User: The target is an ANTAR domain-containing protein from Lentzea: MATELDEPSSRQQRAIALEKLDNAVCTALAGIDEDEARRGLQEALAGCSAVHASVSPQVMGCVEAAGEHLRYGERMEARMLLTLAHRLLSRVSRPMAVPAPSTPGDVVLGR

The starting antibody Fv, numbered sequentially along each chain, is: VH: QVQLQQSDAELVKPGASVKISCKASGYNFIFFFMHWAKQKPEQGLEWIGYIFPLLGETKYNEKFKGKATLTADKSSSTAYMQLNSLTSEDSAVYFCKRHRKGHWGQGTTLTVSS VL: DIQMTQSPASLSVSVGETVTITCRASENIDNDLAWYQQKQGKSPQLLVYAASNLEDGVPSRFSGSGSGTQYSLKINSLQSEDFGSYYCQHYNWDPQTFGGGTRLEIK

Backbone model:
Amino acid sequence: MATELDEPSSRQQRAIALEKLDNAVCTALAGIDEDEARRGLQEALAGCSAVHASVSPQVMGCVEAAGEHLRYGERMEARMLLTLAHRLLSRVSRPMAVPAPSTPGDVVLGR
Amino acid sequence: QVQLQQSDAELVKPGASVKISCKASGYNFIFFFMHWAKQKPEQGLEWIGYIFPLLGETKYNEKFKGKATLTADKSSSTAYMQLNSLTSEDSAVYFCKRHRKGHWGQGTTLTVSS
Amino acid sequence: DIQMTQSPASLSVSVGETVTITCRASENIDNDLAWYQQKQGKSPQLLVYAASNLEDGVPSRFSGSGSGTQYSLKINSLQSEDFGSYYCQHYNWDPQTFGGGTRLEIK
């Protein structure tokens, strides 16, 4: 019989990593220092990779592009991308309240 | 390495329409806003608008509403700008650019000649 | 719309001189300002972003400064390759707008 504690613990670690990614997205949306926001997003993505949490291509693309916009101080574009990322991550986990940045109209979520 | 390759110069008659292309490479096209700018000879630059290819969302400088139409083809990583009802005032160099300030295409010269 | 007033419109200067170009915004742009160099027949090239951050590969003789509504680009010890046109641009709010430009010519 395989160790059942390792299986639930691994699933919990992946869920926690995805929650930390969503928290980093929400922190960046709160308008904190742009360099700190970029660092937090990169750390959260690395955390997901370390435990093999599955980050969808759309979430990955939005977070990475938002980081590029934040590097240049392009806050409006970054906010649109991070809002999309949060909505996608919320469909994977329980919904969380998010400050009201603009809402994209026609996002197609691949699951 | 980001590259934006624009279509060739155009010589057109007043009243016509033209469609300028901007093919992107070196980055994930659909997740970045593509902006367009106009520069008349010996004059400053004007922002035309943007398209966000993932959602097809556009925003226009009021000056260019009705003049410019921005589209994108996600499968070819190409953004397009159509200019309608051309007059000599539309003669300019048009640039695509990936960020509000960042990487620029090489420019497309449009000459509207009667 | 936020208006950018760039001055001077032109300068005639010699190699080795120090030049300062200014831009004023009609409202606070929160350091969301870029400076570009444009050679004749070429696309603009980014020099400075976020008011004071030098883009990679730009010589250190270029520097940007300012805050709020007033910003400057300084070029120390002009080189022959620095002649051309310079533009400021804000990206704080839509529509983005550009300064009228500064033509920097050899004296």

How does it sit?

Advisor: It lies across a mostly helical surface. Heavy-chain F31, F33 and F52 cover a largely nonpolar patch including target G61, C62, M80 and L81. Heavy-chain H35, H99, R100 and K101 meet acidic target E74 and E77, while the light chain reaches target Y72 and R75. All structures and binding effects here are computational estimates that experiments would have to confirm.

User: What happens in the first trial, with heavy-chain F31→T, F33→Y and L55→Y?

Advisor: It ranks far lower than the start. Heavy-chain F31 originally rests on target Q58, G61 and C62, F33 on E77 and M80, and L55 on L84, P104 and V107. The variant has no reliable placement, so its contacts cannot explain the drop.

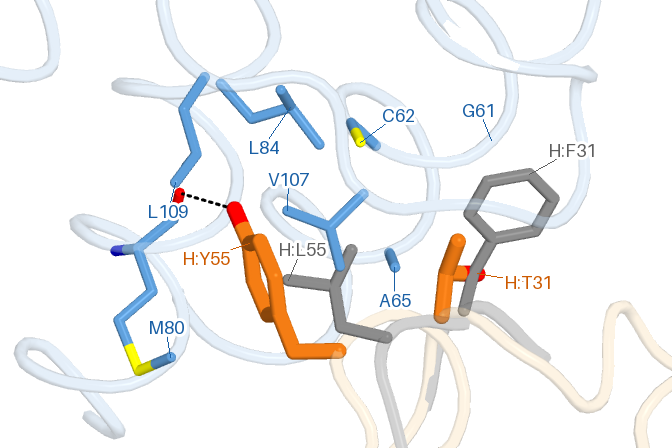
Heavy-chain F31→T and L55→Y near target C62 and L84, with old side chains gray, new ones orange and target residues blue. Here and below, any dashes link polar atoms that lie close in one sampled model; the discussion ignores those that don't recur across predictions.

User: And heavy-chain F31→I with light-chain D32→G and Y49→N?

Advisor: This underperforms badly in silico, again without a dependable pose. It removes aromatic rings and the carboxylate that pairs with target R75, and any of these losses could matter.

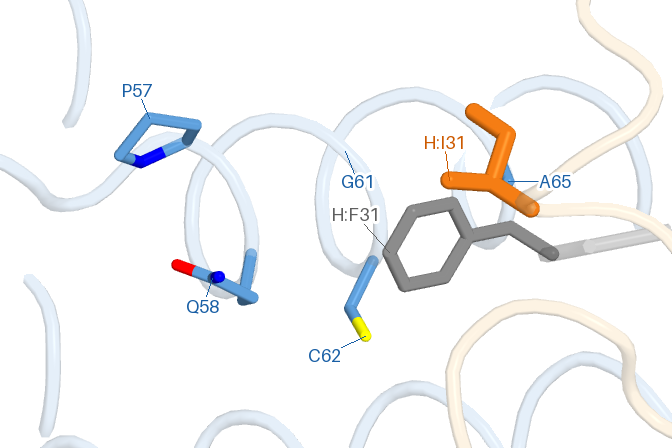
Heavy-chain F31→I beside target Q58, G61 and C62.

User: What about heavy-chain F31→W, F52→I and L54→G?

Advisor: They are predicted to be severely damaging. In the start, heavy-chain F52 lies against target M80 and L81, while L54 only grazes the target. No trustworthy pose emerges to separate their effects.

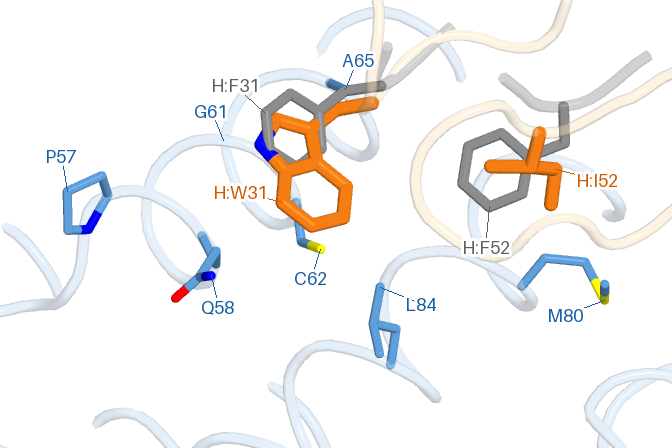
Heavy-chain F31→W and F52→I near target C62, M80 and L84.

User: How does heavy-chain L55→E fare with light-chain D32→Y and E55→I?

Advisor: It ranks higher and becomes the best design so far. Light-chain I55 settles against target Y72, which the glutamate only brushed, plausibly because a hydrocarbon suits that ring. Light-chain Y32 trades the target R75 salt bridge for packing and a hydrogen bond to target E34. Heavy-chain E55 keeps target L84 but leaves P104 and V107. Light-chain D56 loses its salt bridge to target R71, yet all three mutations carry forward on their combined result.

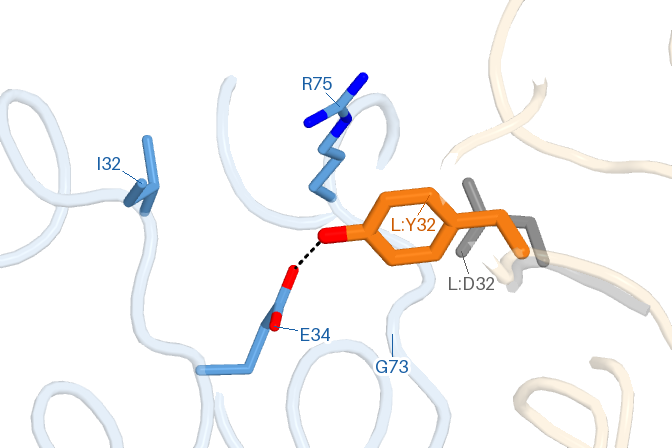
Light-chain D32→Y among target E34, G73 and R75.

User: On that background, what do heavy-chain F32→W and R100→N do with light-chain Y32→F?

Advisor: The design ranks far lower. Heavy-chain W32 adds contact with target H69, but N100 loses the arginine's salt bridge and backbone hydrogen bond to target E74. Light-chain F32 lacks the hydroxyl that bonded to target E34. Lost hydrogen bonds may outweigh the added packing.

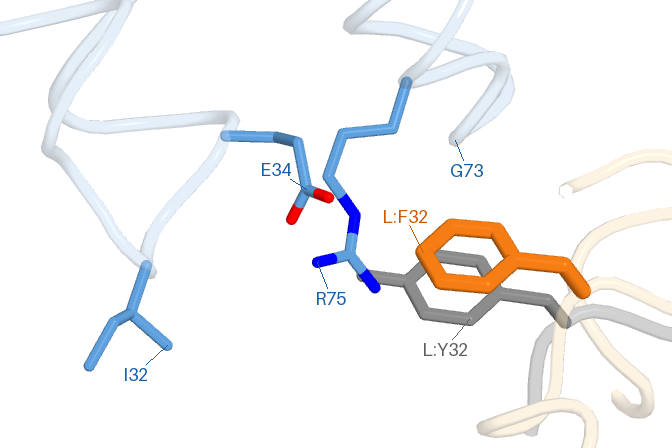
Light-chain Y32→F near target E34 and R75.

User: And heavy-chain F32→Y, E57→I and R100→G?

Advisor: This trio outperforms the best design so far in silico and is kept. Heavy-chain Y32 still covers target A65 and E68, and I57 offers target M80 a nonpolar neighbor. Heavy-chain G100 gives up the salt bridge but retains the backbone hydrogen bond to target E74, while H99 gains a bond to target E77. The arginine's charge therefore appears dispensable here.

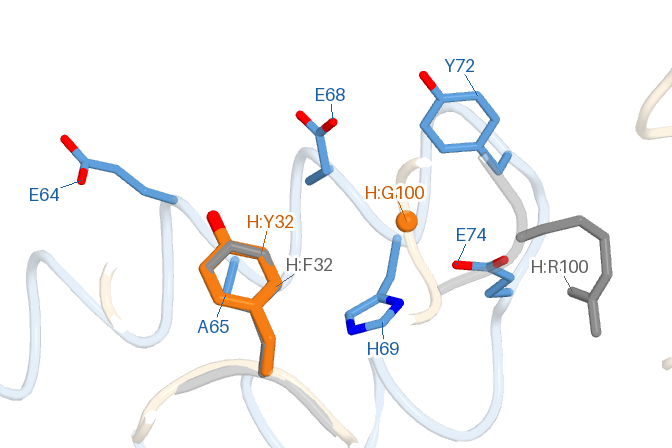
Heavy-chain F32→Y and R100→G near target A65, E68 and E74.

User: What follows from heavy-chain Y50→L and E55→D?

Advisor: The pair is predicted to be highly damaging. Heavy-chain E55 now touches target L84 and pairs with R87, whereas aspartate, probably too short, holds neither. Heavy-chain position 50 makes only glancing contact either way, and H99 loses its bond to target E77.

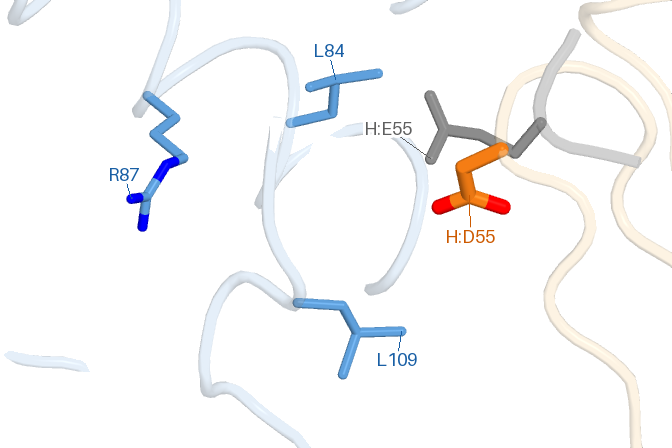
Heavy-chain E55→D near target L84 and R87.

User: What about heavy-chain F52→N and R98→N?

Advisor: They rank lower. Heavy-chain N52 touches target M80 instead of L81 and L84, leucines that presumably prefer a nonpolar partner. Heavy-chain N98 forfeits the arginine's salt bridge to target E68.

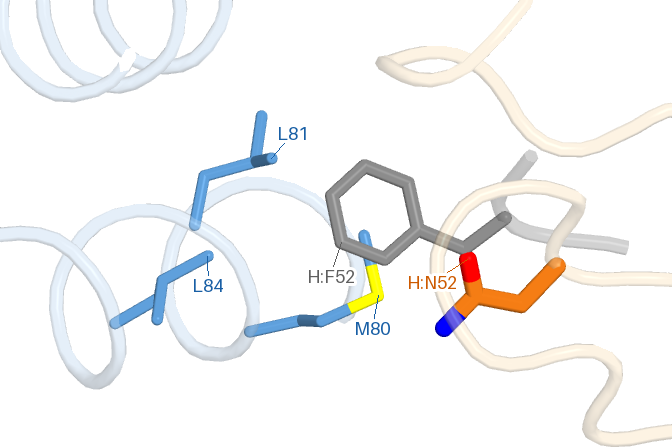
Heavy-chain F52→N beside target M80, L81 and L84.

User: And heavy-chain F31→L with G100→I?

Advisor: That underperforms in silico. Heavy-chain L31 reaches only target G61, losing Q58 and C62. Heavy-chain I100 keeps the backbone bond to target E74 and adds packing, but light-chain I55 loses target Y72, which suggests crowding.

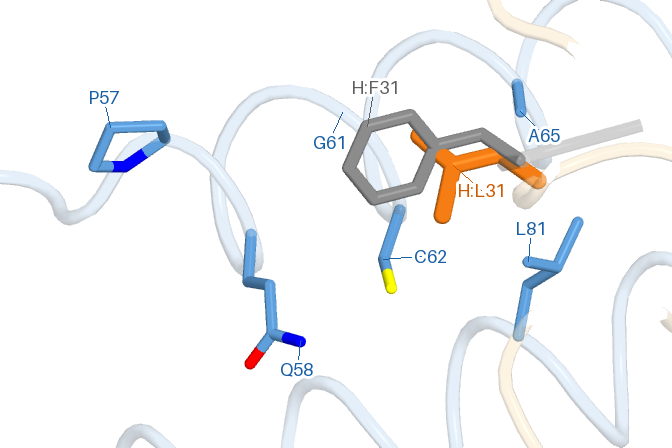
Heavy-chain F31→L against target Q58, G61 and C62.

User: How do heavy-chain F31→S and Y50→K do?

Advisor: They rank far lower, with no credible pose. Serine removes the ring covering target G61 and C62, and lysine could bring charge near target M80, but neither explanation can be checked.

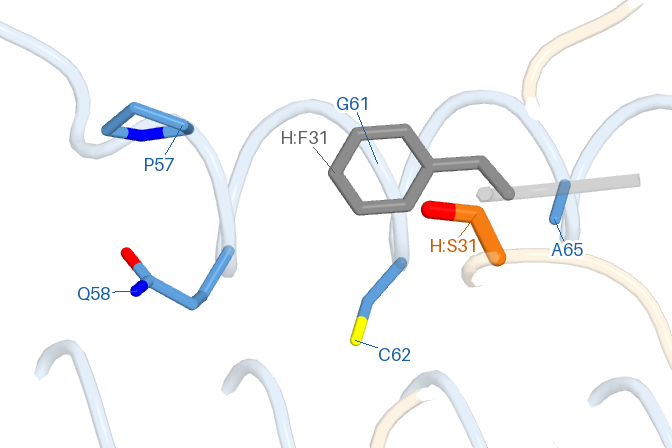
Heavy-chain F31→S near target G61 and C62.

User: What about heavy-chain Y32→R with light-chain I55→L?

Advisor: The combination is predicted to be damaging. Heavy-chain R32 forms a salt bridge with target E68, where tyrosine packed, while light-chain L55 scarcely reaches target Y72. A new charge pair evidently does not guarantee a gain.

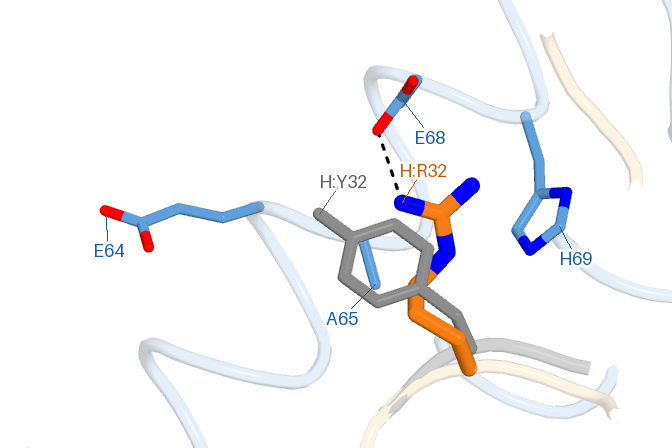
Heavy-chain Y32→R beside target A65 and E68.

User: And heavy-chain F33→Y with I57→A?

Advisor: This ranks lower. Heavy-chain Y33 keeps target E77 and M80 but loses L81, and A57 no longer reaches M80. Thinner nonpolar coverage seems to outweigh a new hydrogen bond from light-chain Q96 to target E77.

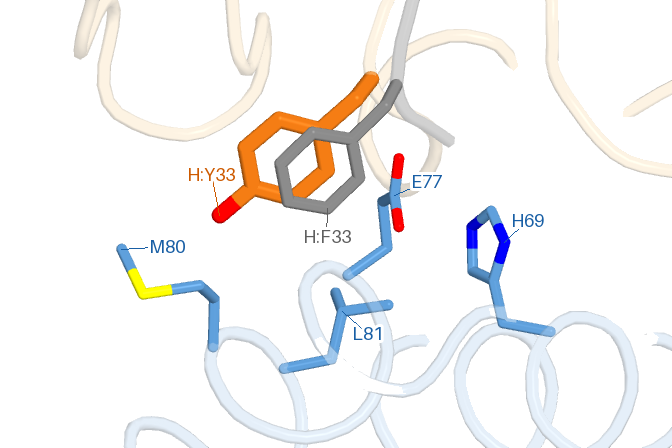
Heavy-chain F33→Y near target E77, M80 and L81.

User: What comes of heavy-chain F31→N and light-chain Y49→K?

Advisor: They underperform sharply in silico. Heavy-chain N31 retains only target G61. Light-chain K49 still touches target Y72 and adds a salt bridge to E74, which apparently cannot make up for the missing rings.

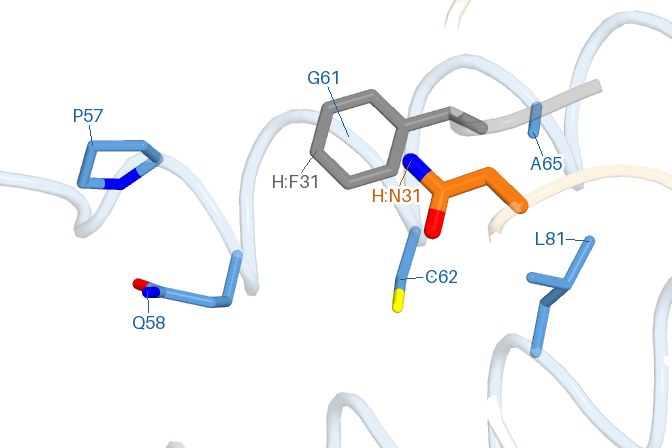
Heavy-chain F31→N beside target Q58, G61 and C62.

User: Suppose heavy-chain F33→Y and F52→N are combined with light-chain I55→L?

Advisor: The result ranks far lower. Both heavy-chain positions lose target L81, light-chain L55 only skims target Y72, and heavy-chain H35 loses its hydrogen bond to target E77. Nonpolar and polar contacts seem to loosen together.

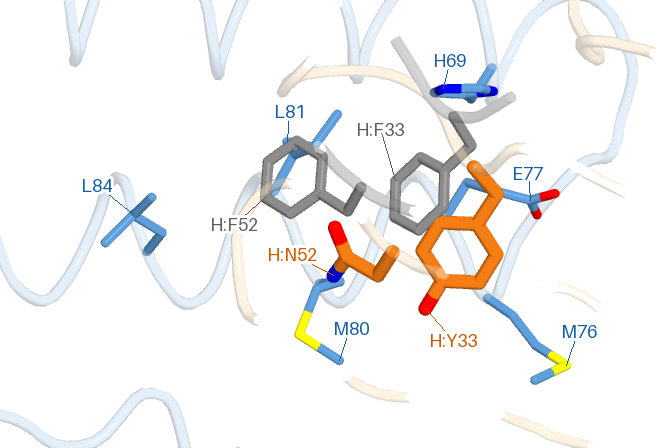
Heavy-chain F33→Y and F52→N around target E77, M80 and L81.

User: And heavy-chain G100→H with light-chain Y49→I?

Advisor: These are predicted to be very damaging. Heavy-chain H100 bonds to target E68 but abandons the backbone bond to E74. Light-chain I49 still meets target Y72, yet heavy-chain K101 ends up near the like-charged target R71, and H35 loses target E77. The larger loop residue may disturb the fit.

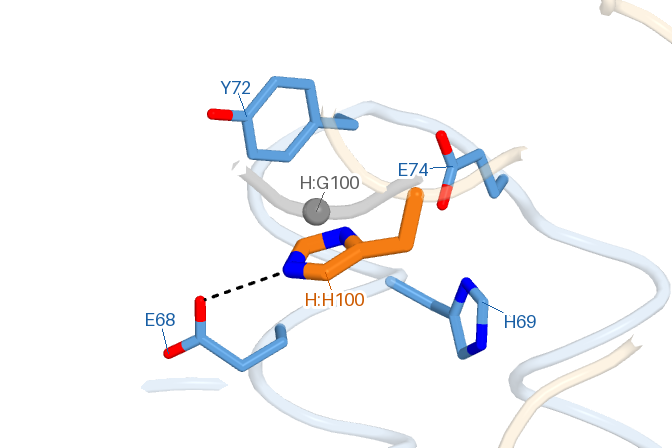
Heavy-chain G100→H among target E68, Y72 and E74.

User: What about heavy-chain F52→L with light-chain Y32→D?

Advisor: The pair is predicted to be advantageous and is kept. Heavy-chain L52 lets go of target L84 but holds L81, suggesting that a ring is unnecessary there. Light-chain D32, the starting residue, exchanges tyrosine's packing and hydrogen bonds for the target R75 salt bridge. Light-chain N92 gains a bond to the backbone of target G73, and heavy-chain Y50 now lies against target M76.

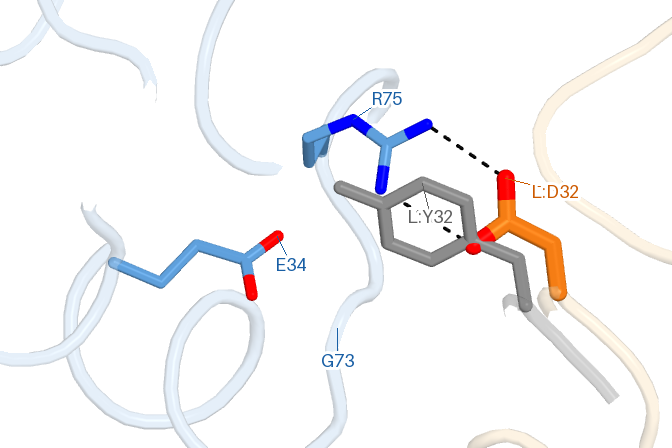
Light-chain Y32→D near target E34, G73 and R75.

User: Which design comes out best overall?

Advisor: That one, which ranks far higher than the start and has a confidently predicted interface. It carries heavy-chain F32→Y, F52→L, L55→E, E57→I and R100→G, plus light-chain E55→I.

Its sequence is: VH: QVQLQQSDAELVKPGASVKISCKASGYNFIFYFMHWAKQKPEQGLEWIGYILPLEGITKYNEKFKGKATLTADKSSSTAYMQLNSLTSEDSAVYFCKRHGKGHWGQGTTLTVSS VL: DIQMTQSPASLSVSVGETVTITCRASENIDNDLAWYQQKQGKSPQLLVYAASNLIDGVPSRFSGSGSGTQYSLKINSLQSEDFGSYYCQHYNWDPQTFGGGTRLEIK

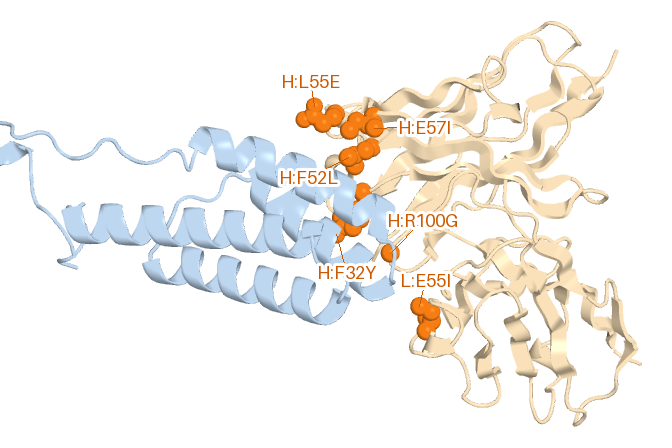
The final complex, with the target pale blue, the binder pale orange and side chains that differ from the start as orange spheres.

User: What does this target want from a binder?

Advisor: Mutations always come in groups, so individual preferences are inferences. The predictions favor nonpolar cover: heavy-chain F31 on target Q58, G61 and C62, and heavy-chain F33 and L52 on target L81, with heavy-chain Y50 and I57 near target M80. Heavy-chain Y32 suits target A65 and E68, and light-chain Y49 and I55 suit target Y72.

The favored polar pairings are heavy-chain H35 and H99 with target E77, heavy-chain R98 with target E68, the heavy-chain G100 backbone with target E74, and light-chain D32 with target R75.

The predictions discourage replacing heavy-chain F31 or light-chain Y49, adding a hydroxyl to heavy-chain F33, placing asparagine at heavy-chain 52, shortening heavy-chain E55, enlarging heavy-chain G100, or gaining a salt bridge at the expense of packing elsewhere.